Scientist: How does an antibody grip a patch where acidic and basic side chains sit side by side? That is the problem on this helix-turn-helix DNA binding domain protein.

The target: MLCKLTTIKELDELPDGTTIEIEDRRGTRLYKEAGHWRSPTKTATQNMIAYVNVRRWGVTVIERGPSK

The starting antibody Fv: VH: EVQLVESGGGLVQPGGSLRLSCAASGLTFRNFDMRWVRQAPGKGLEWVSLIRVSGNTFYADSVKGRFIISRHNSKNILYLQMNSLRAEDTAVYFCARGDGSTKDDVWGQGTAVTVSA VL: DIQLTQSPSFLSASVGDRVTITCRASQGISNDLAWYQQKPGRAPKLLIYAASNLQSGVPSRFSGSGSGTVFTLTISSLQPEDFATYYCQQDYTVPYTFGQGTKLEIK

Co-folded model of the target and the binder:
Amino acid sequence: MLCKLTTIKELDELPDGTTIEIEDRRGTRLYKEAGHWRSPTKTATQNMIAYVNVRRWGVTVIERGPSK
Amino acid sequence: EVQLVESGGGLVQPGGSLRLSCAASGLTFRNFDMRWVRQAPGKGLEWVSLIRVSGNTFYADSVKGRFIISRHNSKNILYLQMNSLRAEDTAVYFCARGDGSTKDDVWGQGTAVTVSA
Amino acid sequence: DIQLTQSPSFLSASVGDRVTITCRASQGISNDLAWYQQKPGRAPKLLIYAASNLQSGVPSRFSGSGSGTVFTLTISSLQPEDFATYYCQQDYTVPYTFGQGTKLEIK
């Protein structure tokens, strides 16, 4: 069972290399790189998309990045 | 390499049921959303159903209430349970990896379903 | 639901021609639009994702453009192997609808 996150703090605690999926009808996937949430198809960081939607819809962690 | 192989198609009477399987290999199956797309003879592509990594499911209106998508992550199998079949469900059914059009897109070769008296 | 309308539905062209196929969405879909090629008896093959990104292994004569509601697929110099039906699909929101298809015939 994959972990569903609902808070900004939970997103911030995820390691780089983590992939998430937003649980709305769009199903946007983002990955964390150098402390930022990014889309493979957009050049701008997607931090605001992640932060607004984690509270509104929740996100699923698809694959957790390596931790230290 | 990544392969998707559909099975379970065949001839069935209207009102009958059929369960399609899609065996996946060469991938970390649990990390991918999976979908079914169908194509009636001589017609275009029609999105049928999606199951996300979260377990959330979505259906086209034409099949809602009759079809059930499911997955068995440890066996790498995607299923489509088709109930109350109608003639208009006659099609080749494809399974595909992904919830849409991403670079990770992979398709099976399809399994044919014929619904006829 | 988002409807996608392709134009033209049929197209006949000669080897070497530049071909353009248009996909129009019934509402804005950002850049969440893909193009597929399908040859008879085969599964669809992804050509373009996110409106303009060329899939690995697809010839550079294929390109995509557009955002919002109007999108185009262009083949810059048509080859004999490009005989196929082409579909757009939106992945902006479920249900992920397809366009009706454009059948490309080579003279």

Colleague: It has to accommodate the target's Glu21 and Glu23 alongside its Arg25, Arg26 and Arg29. All structures and binding outcomes here are computed, not measured. Numbering is sequential along each chain, and the reference, our best design so far, changes only when a variant beats it.

Scientist: Is heavy-chain F32Y+R52E a gain-of-binding variant?

Colleague: No, it is predicted to lose binding, with no reliable pose. Phe32 only grazes target Arg29, but Arg52 hydrogen-bonds to the backbone of target Asp24 and Arg25. Glutamate cannot donate those bonds and brings negative charge to an acidic stretch, making it the likelier culprit.

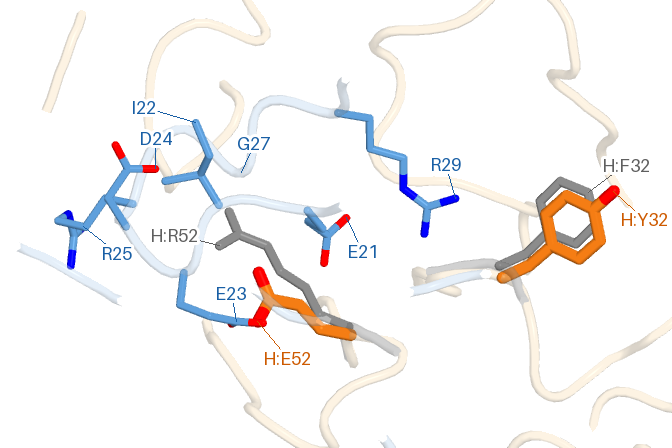
Heavy-chain F32Y+R52E laid onto the earlier pose by target Glu21 to Arg25, with old side chains gray, new ones orange and target residues blue. Only one of the repeated predictions is pictured each time, with dashes for its possible hydrogen bonds; the text follows the consensus of the predictions, so the two can differ.

Scientist: I can only afford improvements. Does light-chain V94R+Y96F qualify?

Colleague: It doesn't; predicted binding falls and the pose is uncertain. Val94 lies against target Arg25 and bonds to it through the backbone, so arginine there may be repelled. Phenylalanine also lacks the hydroxyl with which Tyr96 can bond to target Arg26's backbone.

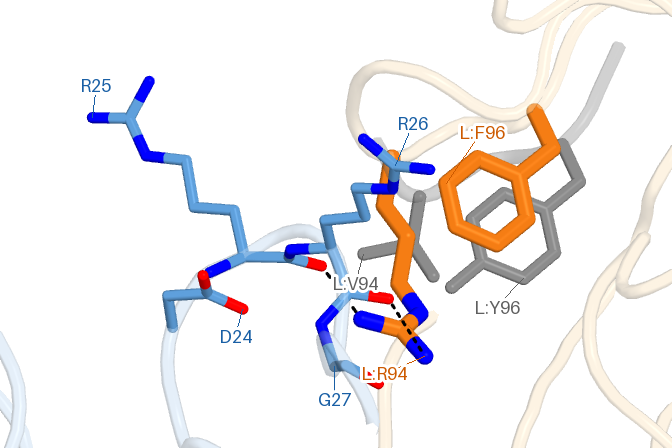
Light-chain V94R+Y96F near target Arg25 and Arg26.

Scientist: Which binds more strongly, heavy-chain D99E plus light-chain D32V, or the reference?

Colleague: The reference, by prediction; the variant has no dependable pose. Glutamate preserves heavy-chain Asp99's negative charge near target Glu21, while valine gives up light-chain Asp32's salt bridge to target Arg26. Either could contribute.

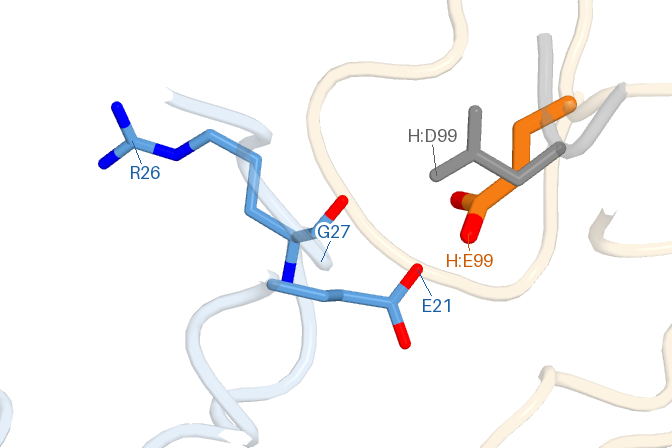
Heavy-chain D99E near target Glu21, Arg26 and Gly27.

Scientist: Does light-chain S30D+V94A gain binding?

Colleague: Yes, in the model, and it becomes the reference. Ser30 hardly reaches target Lys42, whereas Asp30 forms a salt bridge with target Arg26, a plausible source of the gain. Ala94 gives up packing on target Arg25 but keeps the backbone hydrogen bonds, which need no large side chain.

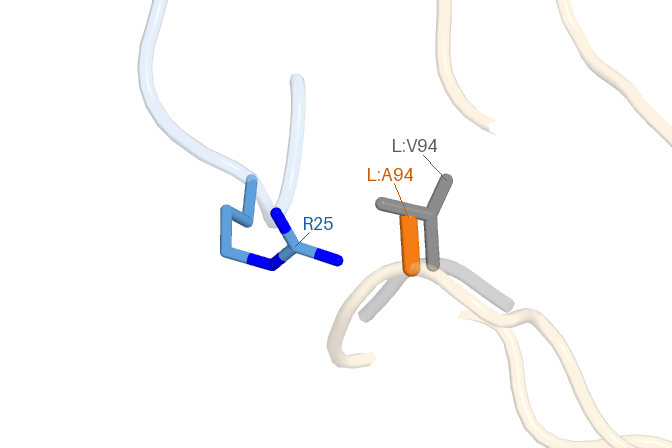
Light-chain V94A beside target Arg25.

Scientist: Does heavy-chain S54G plus light-chain D32Y make the cut?

Colleague: It does; predicted binding rises, so both carry forward. Gly54 replaces serine's hydrogen bond to target Glu23 with a backbone one. Tyr32 trades the salt bridge to target Arg26 for packing, perhaps affordable with light-chain Asp30 nearby. Heavy-chain Asp33 also loses its bridge to target Arg29, so the gain is hard to assign.

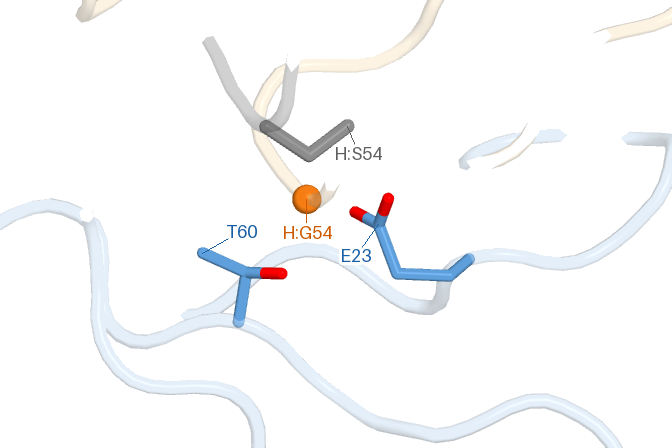
Heavy-chain S54G near target Glu23 and Thr60.

Scientist: How does heavy-chain N56Y+F58Y rank against the reference?

Colleague: The reference is predicted to be far stronger, and the variant finds no convincing pose. Asn56 hydrogen-bonds to target Lys4 and the backbone of Glu23 and Trp57, while Phe58 rests on target Asp24, Arg25 and Trp57. Two tyrosines may crowd this corner.

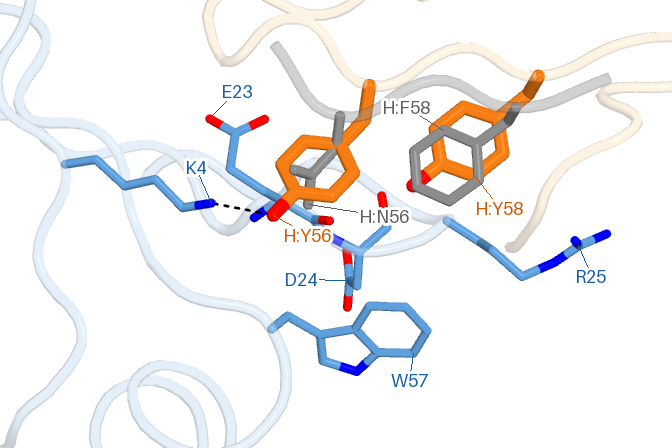
Heavy-chain N56Y+F58Y near target Lys4, Glu23, Asp24, Arg25 and Trp57.

Scientist: Would heavy-chain D33R plus light-chain A94L count as a gain?

Colleague: No, the predicted loss is large, with no trustworthy pose. Asp33 sits near target Glu21, so reversing its charge looks attractive, but target Arg29 is close too. Leucine might also crowd the backbone bonds between Ala94 and target Arg25.

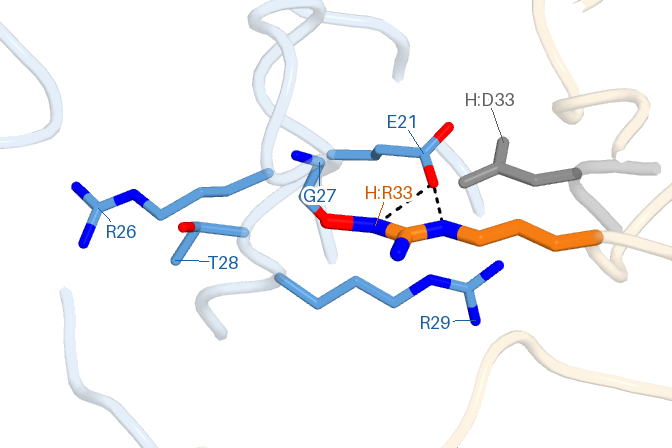
Heavy-chain D33R near target Glu21 and Arg29.

Scientist: Is heavy-chain F32D+F58Y worth paying for?

Colleague: No, computed binding drops steeply. Asp32, like the phenylalanine, just brushes target Arg29. Tyr58 gains hydrogen bonds to the backbone of target Glu23 and Asp24 and still packs on Arg25, but no longer on Asp24 or Trp57. The contacts don't readily explain so large a loss.

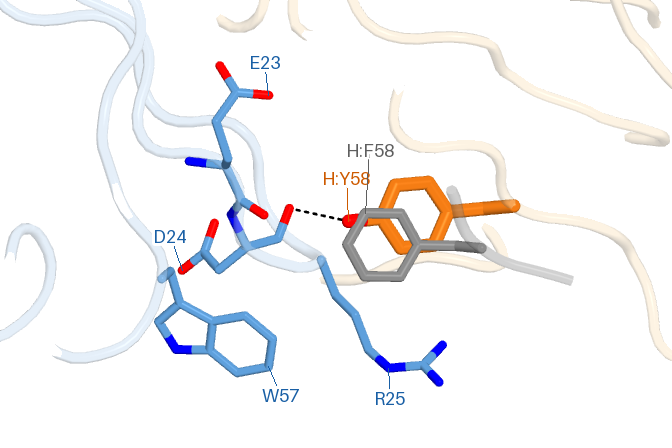
Heavy-chain F58Y near target Glu23, Asp24, Arg25 and Trp57.

Scientist: Rank heavy-chain D33N plus light-chain D91Y against the reference.

Colleague: The prediction favors the reference by far. Asn33 turns a like-charge encounter with target Glu21 into a hydrogen bond, and position 91 stays marginal to target Arg26. However, heavy-chain Asn31 loses its bond to target Arg29, and heavy-chain Arg52 and Val53 lose packing. A local repair may come with a poorer overall fit.

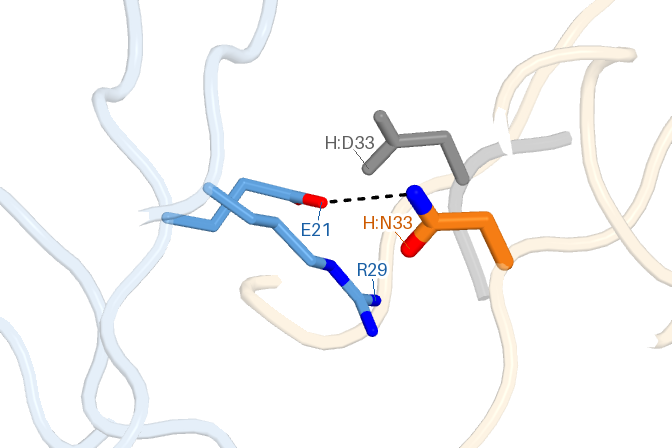
Heavy-chain D33N near target Glu21 and Arg29.

Scientist: Is heavy-chain F32R+G54N a gain?

Colleague: No, it is predicted to bind much more weakly. Asn54 keeps a hydrogen bond to target Glu23, and salt bridges appear from heavy-chain Asp33 and Arg52 as some packing goes. But Arg32 puts positive charge next to target Arg29, which may outweigh them.

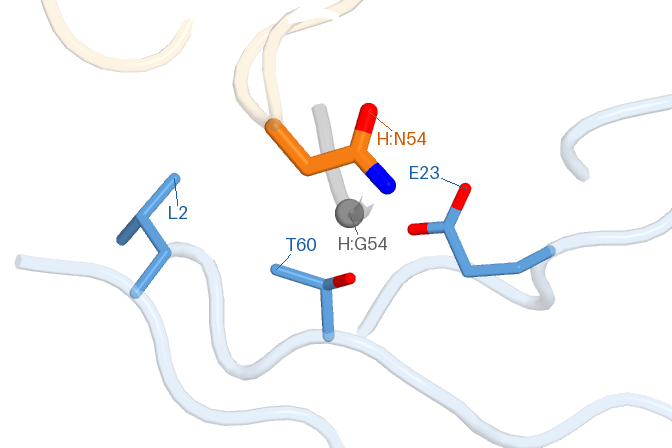
Heavy-chain G54N near target Leu2, Glu23 and Thr60.

Scientist: Does light-chain Y32F+T93A earn a place in my budget?

Colleague: It doesn't; modelled binding goes down. Phe32 packs on target Arg26 as tyrosine does, and Ala93 is as peripheral to target Arg25 as threonine. Two hydroxyls go, but the contacts reveal no cause.

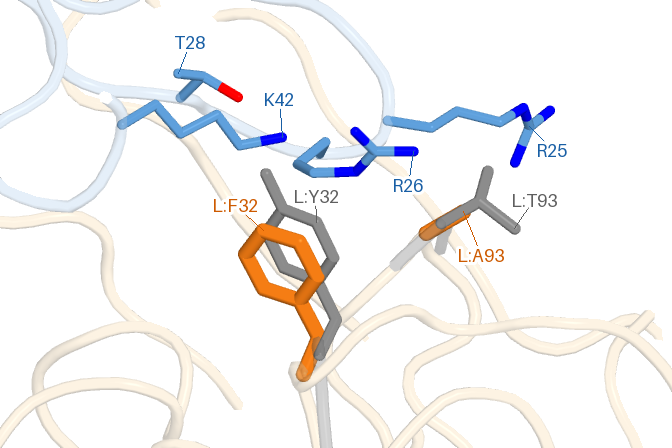
Light-chain Y32F+T93A near target Arg25, Arg26 and Lys42.

Scientist: Which is stronger, heavy-chain N31G plus light-chain T93P, or the reference?

Colleague: The reference is expected to be. Gly31 keeps the backbone bond to target Arg29, and Pro93 only skims target Arg25 and Arg26. With contacts so similar, altered loop flexibility is just a guess.

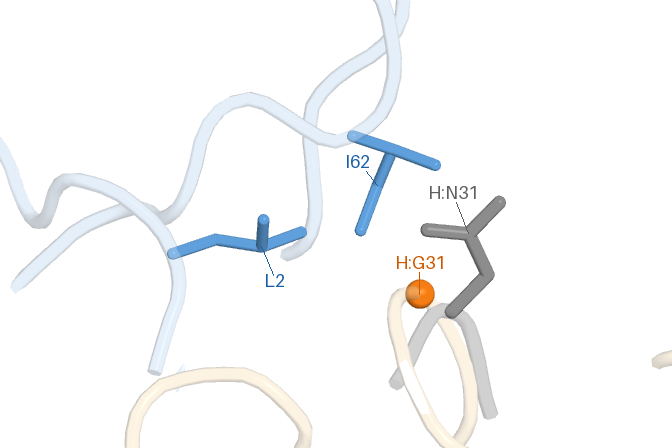
Heavy-chain N31G near target Leu2 and Ile62.

Scientist: Should heavy-chain R52Y+G54K be considered a gain?

Colleague: No, predicted binding falls sharply and no pose is credible. Tyrosine probably cannot reproduce Arg52's packing on target Glu23 and Gly27 together with its bonds to the Asp24 and Arg25 backbone. Lysine could complement target Glu23, but may not fit where Gly54's backbone approaches it.

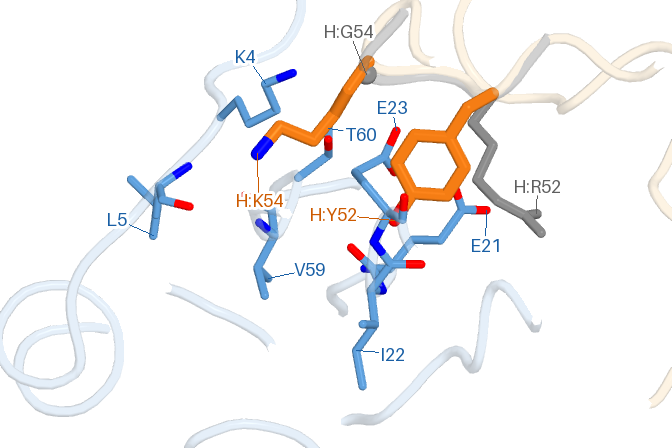
Heavy-chain R52Y+G54K laid onto the earlier pose near target Lys4, Glu21, Glu23 and Thr60.

Scientist: Does light-chain Y32W+Y96W qualify as an improvement?

Colleague: No, the model has binding far lower. Trp32 still packs on target Arg26, but Trp96 loses tyrosine's bonds to the backbone of target Arg25 and Arg26. Light-chain Asp30's bridge to target Lys42 and Tyr92's bond to target Arg26 also go, suggesting the bigger rings disturb their neighbors.

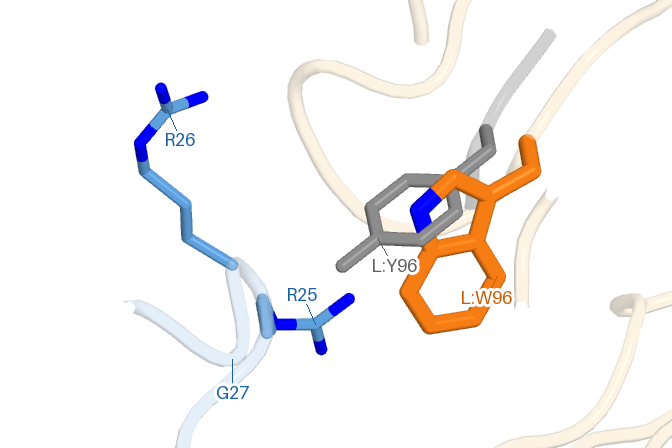
Light-chain Y96W near target Arg25, Arg26 and Gly27.

Scientist: Where does heavy-chain G54S plus light-chain D91H rank?

Colleague: The variant is predicted stronger and becomes the reference. The restored Ser54 hydrogen-bonds to target Glu23 and packs on Thr60. Heavy-chain Asp33 bridges to target Arg29 again, and heavy-chain Arg52 to target Glu23. His91 remains as marginal to target Arg26 as aspartate. Serine and glycine each win with a different partner mutation, so neither is clearly superior.

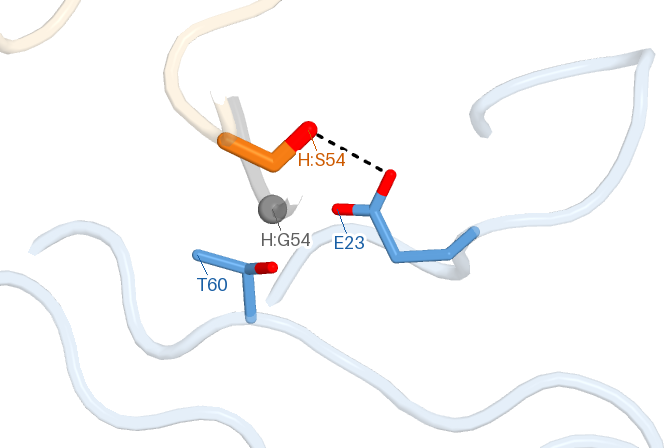
Heavy-chain G54S near target Glu23 and Thr60.

Scientist: Does heavy-chain D99I plus light-chain Y32A gain binding?

Colleague: Yes, a gain is predicted, and both carry forward. Ile99, like aspartate, scarcely meets target Arg29, and Ala32 gives up packing on target Arg26 and Lys42. Yet heavy-chain Arg52 adds a bridge to target Glu21, and heavy-chain Ser101 bonds to target Gly27's backbone. Shedding charge and bulk may let the heavy chain settle closer.

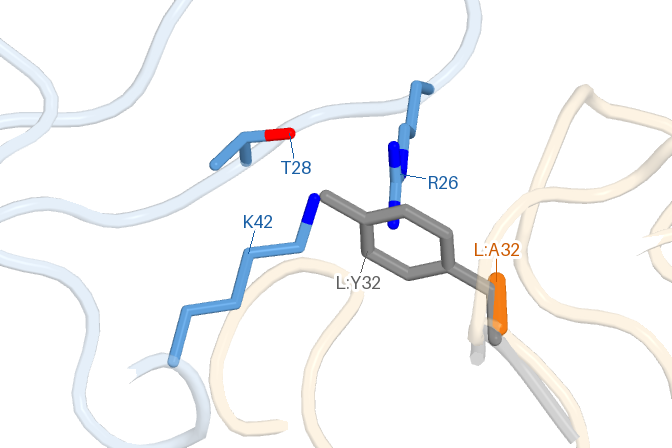
Light-chain Y32A near target Arg26, Thr28 and Lys42.

Scientist: Would heavy-chain S101R plus light-chain H91R justify the expense?

Colleague: No, predicted binding plunges. Ser101 nestles against target Arg26 and Gly27, while Arg101 loses the packing and hydrogen bonds. Arg91 makes no lasting contact, and heavy-chain Asn31 and Asp33 let go of target Arg29. Two long cations probably suit this arginine-rich loop poorly.

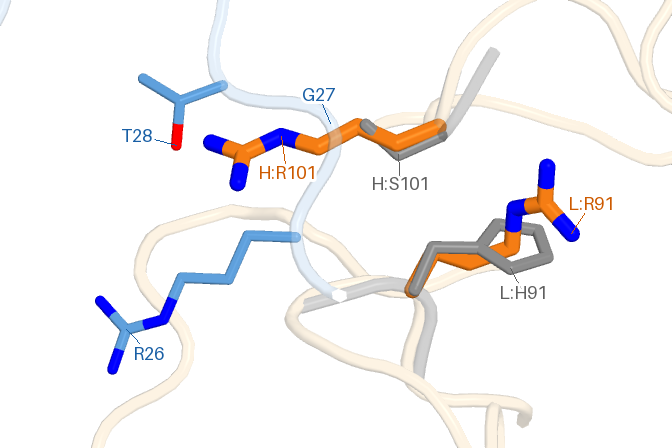
Heavy-chain S101R plus light-chain H91R near target Arg26, Gly27 and Thr28, with the old binder laid onto the new pose.

Scientist: And how does heavy-chain R52F+F58K compare with the reference?

Colleague: The reference is far stronger in the prediction, and the variant's pose is unresolved. Phenylalanine cannot make Arg52's bridges to target Glu21 and Glu23 or its bond to the Asp24 backbone. Lysine puts positive charge where Phe58 packs on target Arg25.

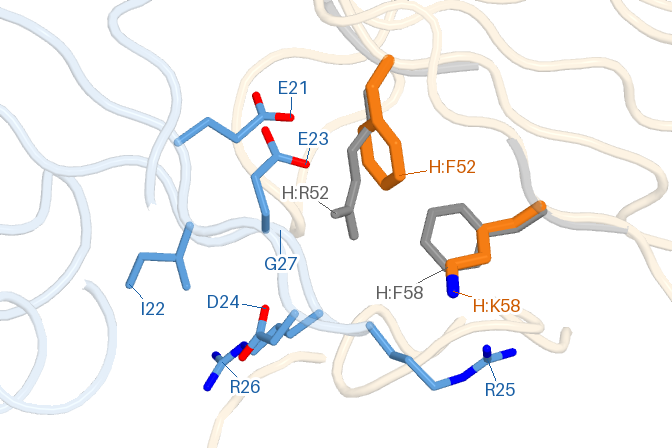
Heavy-chain R52F+F58K laid onto the earlier pose near target Glu21, Glu23, Asp24 and Arg25.

Scientist: Which design is best overall?

Colleague: The one with heavy-chain D99I and light-chain S30D+D32A+D91H+V94A, heavy-chain position 54 having returned to serine. It is predicted to bind far better than the start, with a confidently modelled interface.

Its sequence: VH: EVQLVESGGGLVQPGGSLRLSCAASGLTFRNFDMRWVRQAPGKGLEWVSLIRVSGNTFYADSVKGRFIISRHNSKNILYLQMNSLRAEDTAVYFCARGIGSTKDDVWGQGTAVTVSA VL: DIQLTQSPSFLSASVGDRVTITCRASQGIDNALAWYQQKPGRAPKLLIYAASNLQSGVPSRFSGSGSGTVFTLTISSLQPEDFATYYCQQHYTAPYTFGQGTKLEIK

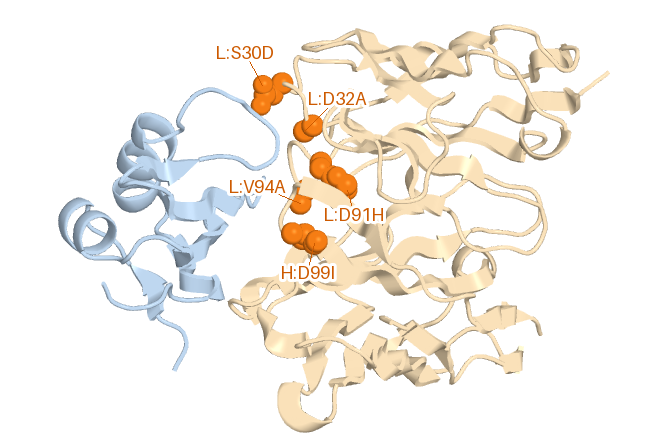
The final complex, with the target pale blue, the binder pale orange and side chains that differ from the start as orange spheres.

Scientist: So what does this target want from a binder?

Colleague: The predictions favor charges matched to each part of the patch, though paired mutations leave individual credit uncertain. In the heavy chain, that means Arg52 facing target Glu21 and Glu23, and Asp33 facing target Arg29. Small polar Ser54 and Asn56 bond to target Glu23, and Ser101 fits against target Gly27. Val53 covers target Leu2 and Ile62, and Phe58 lies on target Arg25.

In the light chain, they favor acidic Asp30 between target Arg26 and Lys42, Tyr92 packing on Arg26, and Tyr96 bonding to its backbone. Small side chains serve at light-chain 32 and 94, as does an uncharged one at heavy-chain 99. They argue against replacing heavy-chain Arg52 or light-chain Tyr96, adding positive charge beside the target's arginines, or putting bulk where the two backbones meet.